The target is a nuclear transport factor 2 family protein from Lactococcus.

Target sequence: MEDAKKIIILYKDLNDWMVSKQTARLGRLFTEEAYLKHMTGYIQPITEWLEQIDSGEIKYFESTEENVKVLEINNHSAKLLGKNQVKAQVWGSMWSGGLQQIYHFVKINDVWRITGSEASSY

Starting nanobody, numbered sequentially along the chain: QVQLQESGGGLVQAGGSLRLSCAASERISSFAVMGWFRQAPGREREFLAQIFWRNDTTYYAESVKDRTTISRDNAKNTVYLEMNNLNADDTGIYFCAANKRPPLFPNAPMDYWGQGTQVTVSS

Co-folded model of the target and the binder:
Amino acid sequence: MEDAKKIIILYKDLNDWMVSKQTARLGRLFTEEAYLKHMTGYIQPITEWLEQIDSGEIKYFESTEENVKVLEINNHSAKLLGKNQVKAQVWGSMWSGGLQQIYHFVKINDVWRITGSEASSY
Amino acid sequence: QVQLQESGGGLVQAGGSLRLSCAASERISSFAVMGWFRQAPGREREFLAQIFWRNDTTYYAESVKDRTTISRDNAKNTVYLEMNNLNADDTGIYFCAANKRPPLFPNAPMDYWGQGTQVTVSS
Repeated sequence: MEDAKKIIILYKDLNDWMVSKQTARLGRLFTEEAYLKHMTGYIQPITEWLEQIDSGEIKYFESTEENVKVLEINNHSAKLLGKNQVKAQVWGSMWSGGLQQIYHFVKINDVWRITGSEASSY
Repeated sequence: QVQLQESGGGLVQAGGSLRLSCAASERISSFAVMGWFRQAPGREREFLAQIFWRNDTTYYAESVKDRTTISRDNAKNTVYLEMNNLNADDTGIYFCAANKRPPLFPNAPMDYWGQGTQVTVSS
């Protein structure tokens, strides 16, 4: 399977597993020191994010893909732009809107893993 | 009961600078995030800057980031806002705000607010 297709499948699985709360599967997609930079500027460690999904402090109700594009890719690293319409609740506050994510990937032992992301609204 | 108190407002000449202080009734280390907002007459309250306690990361509204600094002094238990090159559009009430939990989306309300301090920029 072409690497660009593998990256796109990872993005789709990521969003599906966020909604279905498959935190063990989510965790295997990331490097241990991966981060998520939220649109508020908060840079969240992946372990904290996963714990908050498990506890229900972060809930993703829907994530509908509008666009996904591989921006850069070589034998070692990749960058992907994803745009999804998201419905979520954090600490009891609801949010619905366009979530744009740039995901950074590295290839380790022929397996792609996420090293971090930066979010904004669209 | 958490209390935030702003100080340092007042009348400032256009082209001048402001430095606002926010004192808290408890240790600022108890907040995941502290920040500054302002409200101009007839306008919605707007975000200016915030600082996250755990990793000391700062984040600024794009419109002011090139002339604004948020900082903290743990010994004085105080968070500061500095803004340079003021103009009339900077007139408004400036609020300190804080959360015990880091917001992930922009519509998350801040849990605690100060009373605000007036800043008026004269030409």

All structures and binding outcomes here are computer predictions, not measurements.

## Round 1: P102M

The replacement P102M, in the binder's CDR3 loop, is predicted to be severely damaging. In the starting design, our first baseline, Pro102 rests against target Tyr42. With methionine there, the binder has no reliably predicted position on the target. Proline restricts the backbone, so its removal may loosen the loop.

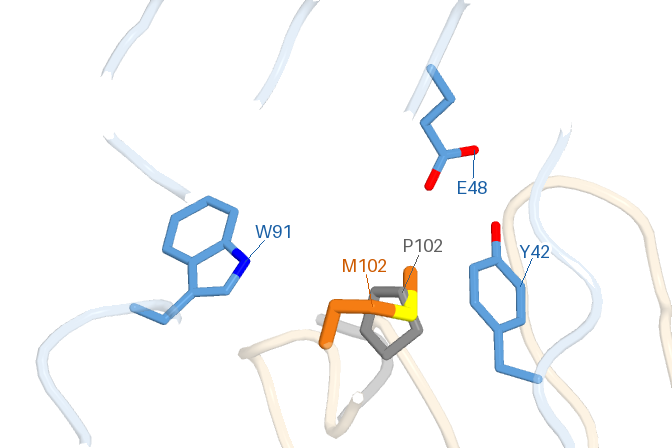
P102M near target Tyr42, Glu48 and Trp91, with the old side chain in gray, the new one in orange and target residues in blue. Dashes in these pictures mark polar contacts in a single prediction; a bond that most other predictions lack is treated as absent in the text.

## Round 2: P103F

P103F comes out behind the baseline in the prediction. Binder Pro103 both nestles against target Thr40 and forms a hydrogen bond to it through its own backbone. Phenylalanine keeps the bond but loses the packing, so a larger side chain does not guarantee more contact.

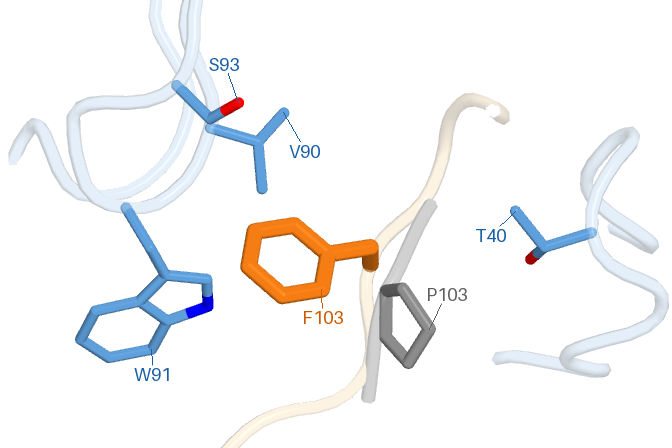
P103F with target Thr40, Val90, Trp91 and Ser93.

## Round 3: F105M

The prediction puts F105M far behind. Binder Phe105 sits in a hydrophobic patch formed by target Met39, Ala88, Val90 and Trp95, and the methionine variant yields no dependable binding arrangement. Methionine is hydrophobic too, but flexible, which suggests that the shape of the flat, rigid ring matters.

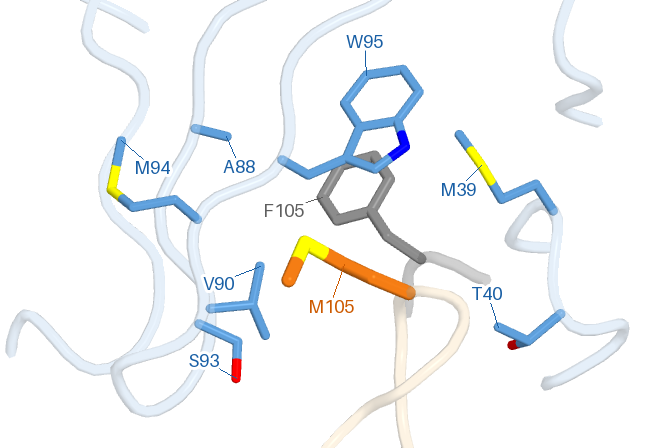
F105M among target residues including Met39, Ala88, Val90 and Trp95.

## Round 4: P103I

P103I is predicted to be strongly damaging. Isoleucine preserves the binder's backbone hydrogen bond to target Thr40 but gives up proline's close fit against that residue. A side chain that branches next to the backbone may be poorly suited to this bend in CDR3.

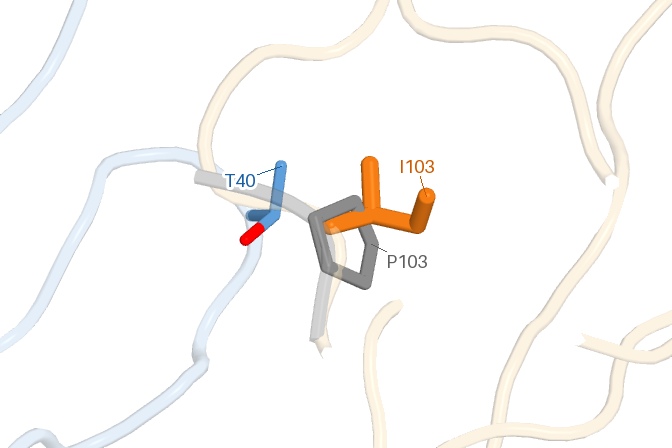
P103I beside target Thr40.

## Round 5: P102W

With P102W, the design falls far behind in the prediction. Tryptophan could in principle stack on target Tyr42, which binder Pro102 touches, yet no trustworthy complex emerges. Since both a flexible chain and a large aromatic fare badly, proline's compactness or stiffness is probably what counts.

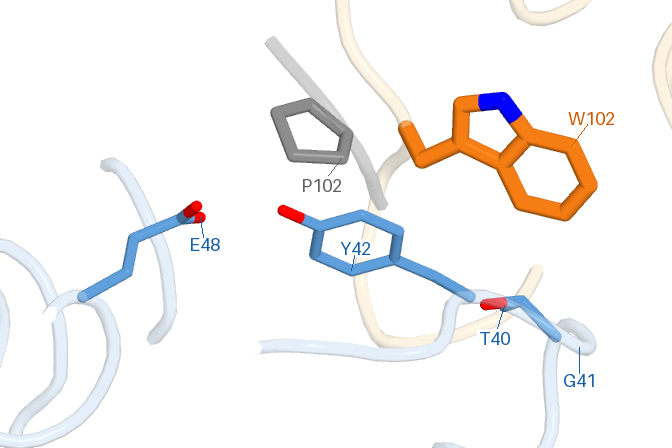
P102W with target Thr40, Gly41, Tyr42 and Glu48.

## Round 6: F105I

F105I is predicted to be damaging. Isoleucine still reaches target Val90 and Trp95 and picks up Ser93, but loses Met39 and Ala88. Binder Pro103 also stops packing against target Thr40. The smaller side chain seems to cover only part of the patch that phenylalanine spans.

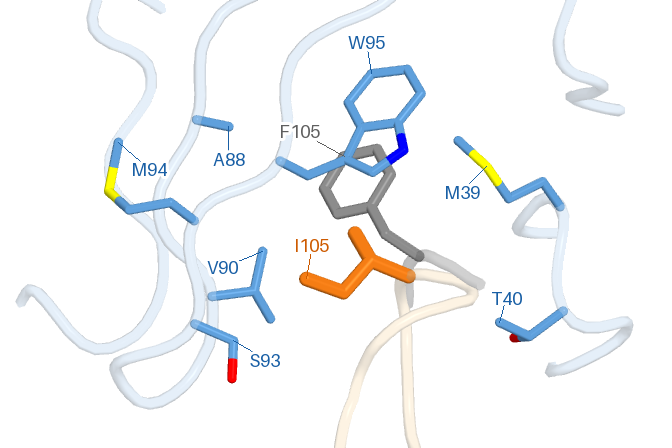
F105I and nearby target residues, including Met39, Ala88, Val90, Ser93 and Trp95.

## Round 7: P103L

P103L comes out behind by a wide margin in the prediction. Again the binder's backbone bond to target Thr40 survives while the packing disappears. Leucine branches farther from the backbone than isoleucine, so the loss of the proline ring is a likelier common cause than the branch point.

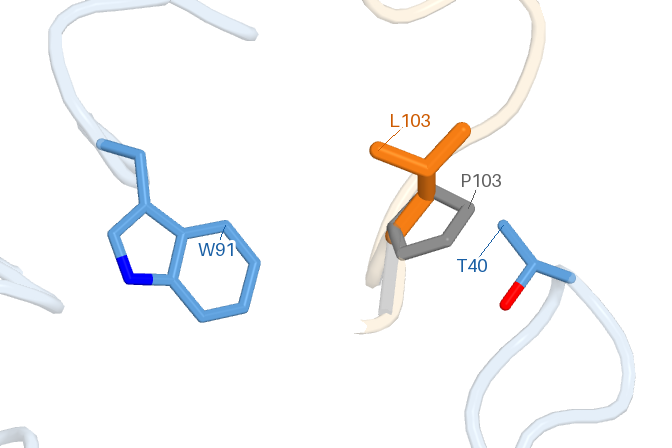
P103L near target Thr40 and Trp91.

## Round 8: F105V

Heavy damage is predicted for F105V. The binder can no longer be placed with confidence, so there are no new contacts to inspect. Valine is plausibly too short to bridge target Met39, Ala88, Val90 and Trp95 as phenylalanine does. The starting design remains the baseline.

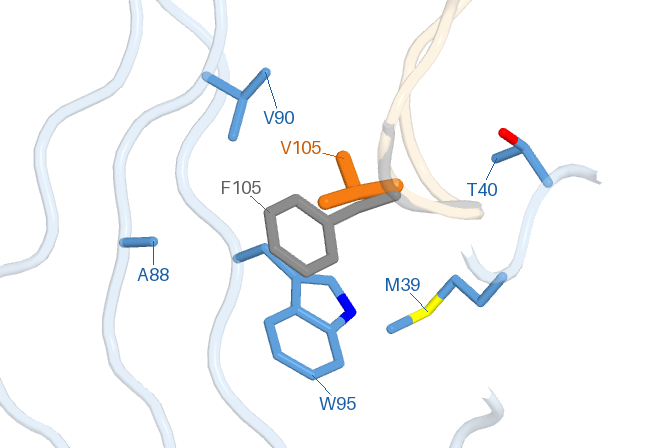
F105V with target Met39, Thr40, Ala88, Val90 and Trp95.

## Round 9: Y59H

Y59H, in CDR2, is predicted to be advantageous and enters the baseline. Histidine retains tyrosine's contacts with target Thr40 and Gly41 and adds a hydrogen bond to the backbone of target Met39. Its smaller ring carries nitrogens that appear well placed for this polar partner. Elsewhere, binder Arg54 gains a hydrogen bond to target Tyr42, suggesting that CDR2 settles a little differently.

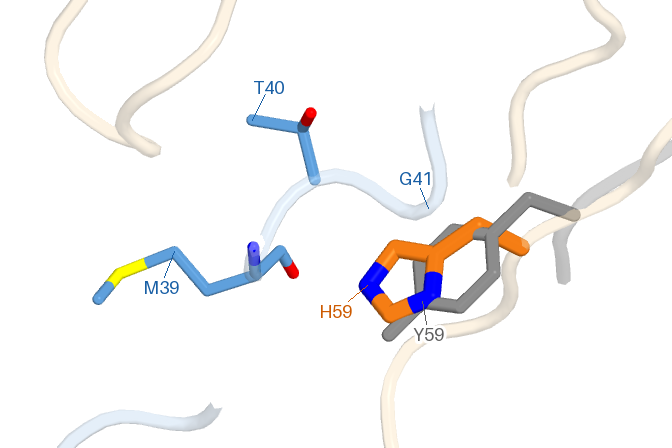
Y59H alongside target Met39, Thr40 and Gly41.

## Round 10: P106D

P106D comes out ahead of the Y59H baseline in the prediction and is carried forward. Binder Pro106 lies against target Met39; aspartate maintains that contact and adds a hydrogen bond to target Trp95. A carboxylate is a good acceptor for tryptophan's ring NH, which may explain the gain. Prolines within one loop need not be equally important.

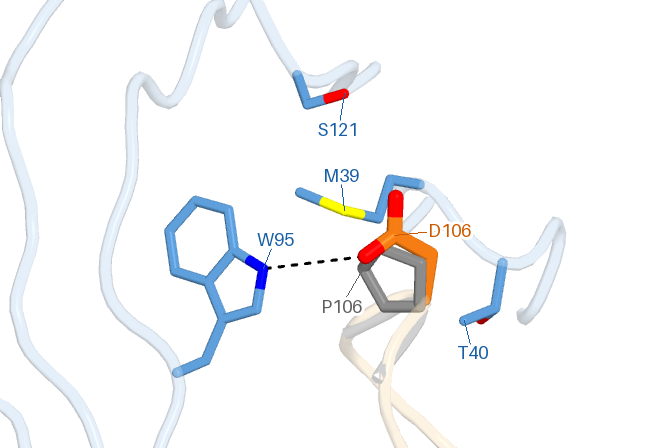
P106D with target Met39, Thr40, Trp95 and Ser121.

## Round 11: F52S and R101F

Together, F52S and R101F are predicted to be very damaging. In the baseline, binder Phe52 covers target Thr40, Gly41 and Tyr42, while binder Arg101 leans on target Trp91. The double variant has no reliable docking geometry, and this round alone cannot tell us which replacement is responsible.

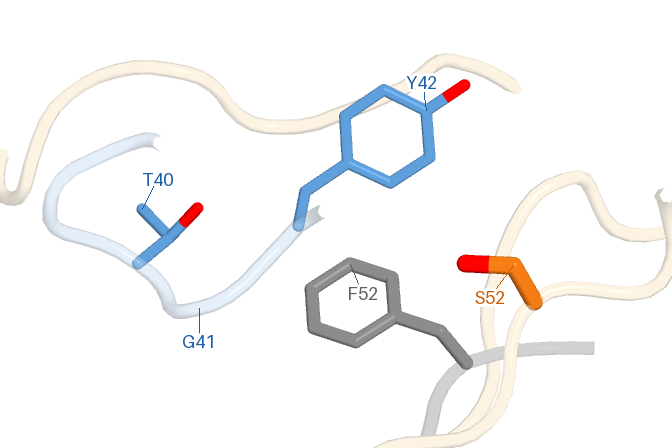
F52S near target Thr40, Gly41 and Tyr42.

## Round 12: P103K

In the prediction, P103K ends up behind. Lysine keeps both of proline's interactions with target Thr40, and binder Arg54 gains packing against target Tyr42, but the hydrogen bond between binder Asp106 and target Trp95 is lost. This effect farther along the loop supports the idea that Pro103 helps shape CDR3.

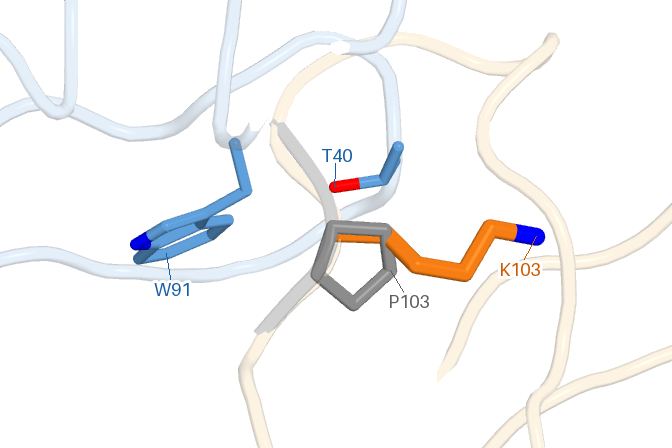
P103K beside target Thr40 and Trp91.

## Round 13: N55L and T57S

The CDR2 pair N55L and T57S is predicted to be advantageous, and both join Y59H and P106D in the baseline. Binder Asn55 has no consistent target partner, whereas Leu55 meets the similarly hydrophobic target Ile43. Binder Ser57 keeps threonine's contact with Ile43 and adds a hydrogen bond to the backbone of target Gly41.

Binder Arg54 also gains packing against target Tyr42 and a hydrogen bond to the backbone of target Ile43. CDR2 seems to fit this target strand more closely, though neither replacement can be credited separately.

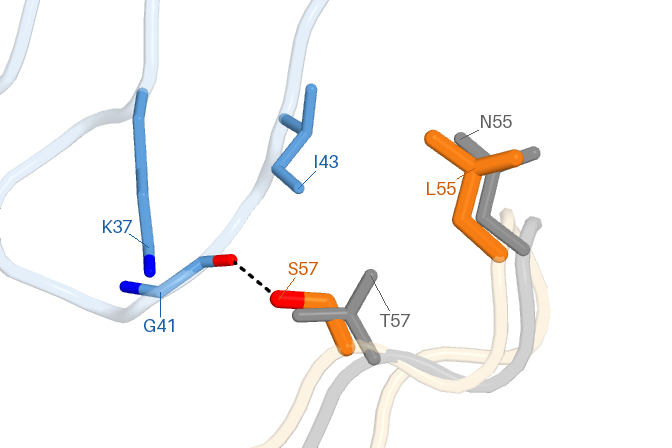
T57S and N55L with target Lys37, Gly41 and Ile43.

## Round 14: F52V

F52V lands far behind the new baseline in the prediction. Without the binder's phenyl ring across target Thr40, Gly41 and Tyr42, no convincing complex is found. Glycine leaves the target backbone exposed to a broad, flat partner, a role that valine is probably too small to fill.

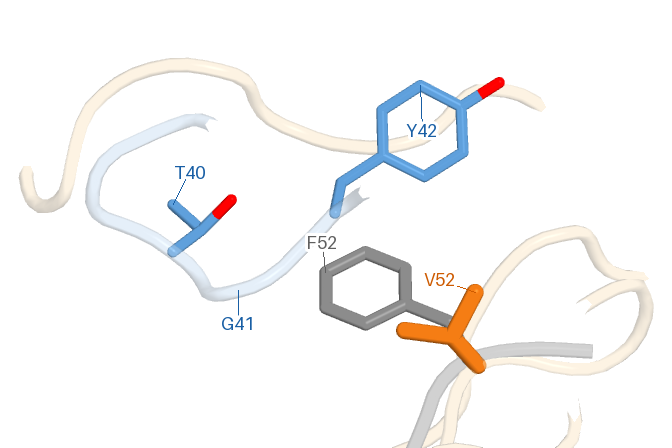
F52V with target Thr40, Gly41 and Tyr42.

## Round 15: F52S

On its own, F52S is predicted to be highly damaging. In place of the ring's broad contact, serine only grazes target Tyr42 and Ile43. Binder Arg54 loses its packing with target Tyr42 and its bond to the Ile43 backbone, and binder His59 loses its bond to target Met39. Phe52 therefore appears to position its neighbors. F52S could account for the result of round 11, although the effect of R101F remains unknown.

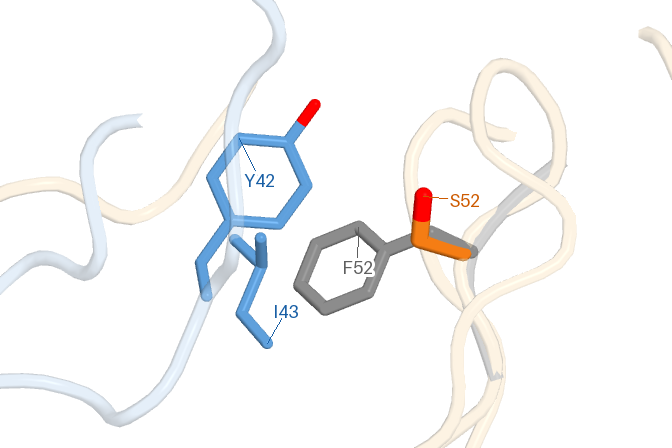
F52S near target Tyr42 and Ile43, with the old binder superimposed on the new pose.

## Round 16: R54K and F105W

Combining R54K with F105W leaves the design far behind in the prediction, and neither is kept. Binder Lys54 still touches target Tyr42 and forms a salt bridge with target Glu48, but lacks arginine's contact with target Pro45 and its bond to the Ile43 backbone. Binder Trp105 retains all of phenylalanine's partners and also reaches target Leu99.

These contacts do not readily explain so large a drop. Arginine's interactions may be missed, or tryptophan may crowd the patch, but the two effects cannot be separated.

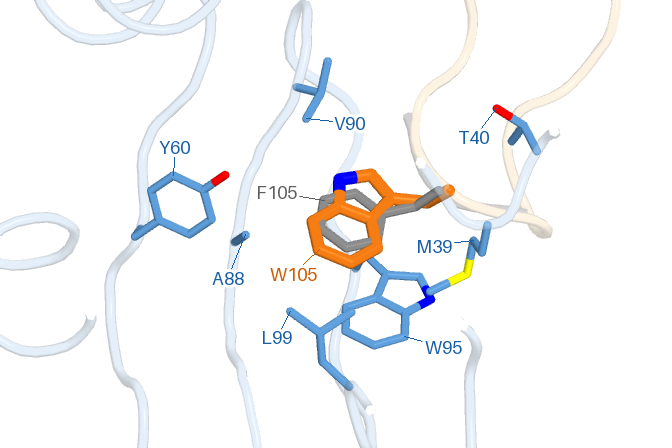
F105W among target residues including Met39, Ala88, Val90, Trp95 and Leu99.

## What the predictions favor

The best design carries N55L, T57S, Y59H and P106D. It comes out far ahead of the start in the prediction, with a confidently modelled interface.

Final sequence: QVQLQESGGGLVQAGGSLRLSCAASERISSFAVMGWFRQAPGREREFLAQIFWRLDSTHYAESVKDRTTISRDNAKNTVYLEMNNLNADDTGIYFCAANKRPPLFDNAPMDYWGQGTQVTVSS

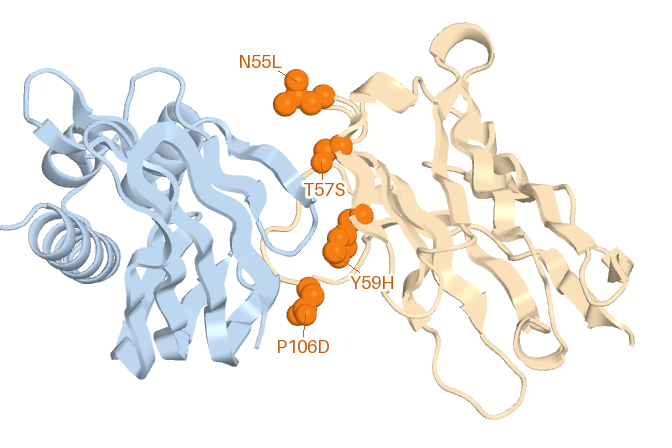
The whole final complex, with the target in pale blue, the binder in pale orange and side chains that differ from the start as orange spheres.

The predictions favor a binder anchored by two phenyl rings: Phe52 over target Thr40, Gly41 and Tyr42, and Phe105 against target Met39, Ala88, Val90 and Trp95. They also favor prolines at binder positions 102 and 103, probably to hold CDR3 in shape. Binder Gln50, Arg101, Leu104 and Asn107 contact the target too, but their individual preferences are untested.

Around this core, the favored designs keep existing packing and add hydrogen bonds through modestly sized polar side chains. Binder His59 and Ser57 engage the target backbone at Met39 and Gly41, and binder Asp106 engages target Trp95. Binder Leu55, tested only with Ser57, gives target Ile43 a hydrophobic partner.

The predictions argue against smaller or more flexible substitutes for either phenylalanine, bulkier residues in place of binder Pro102 or Pro103, and the pairing of R54K with F105W, however attractive its new contacts look.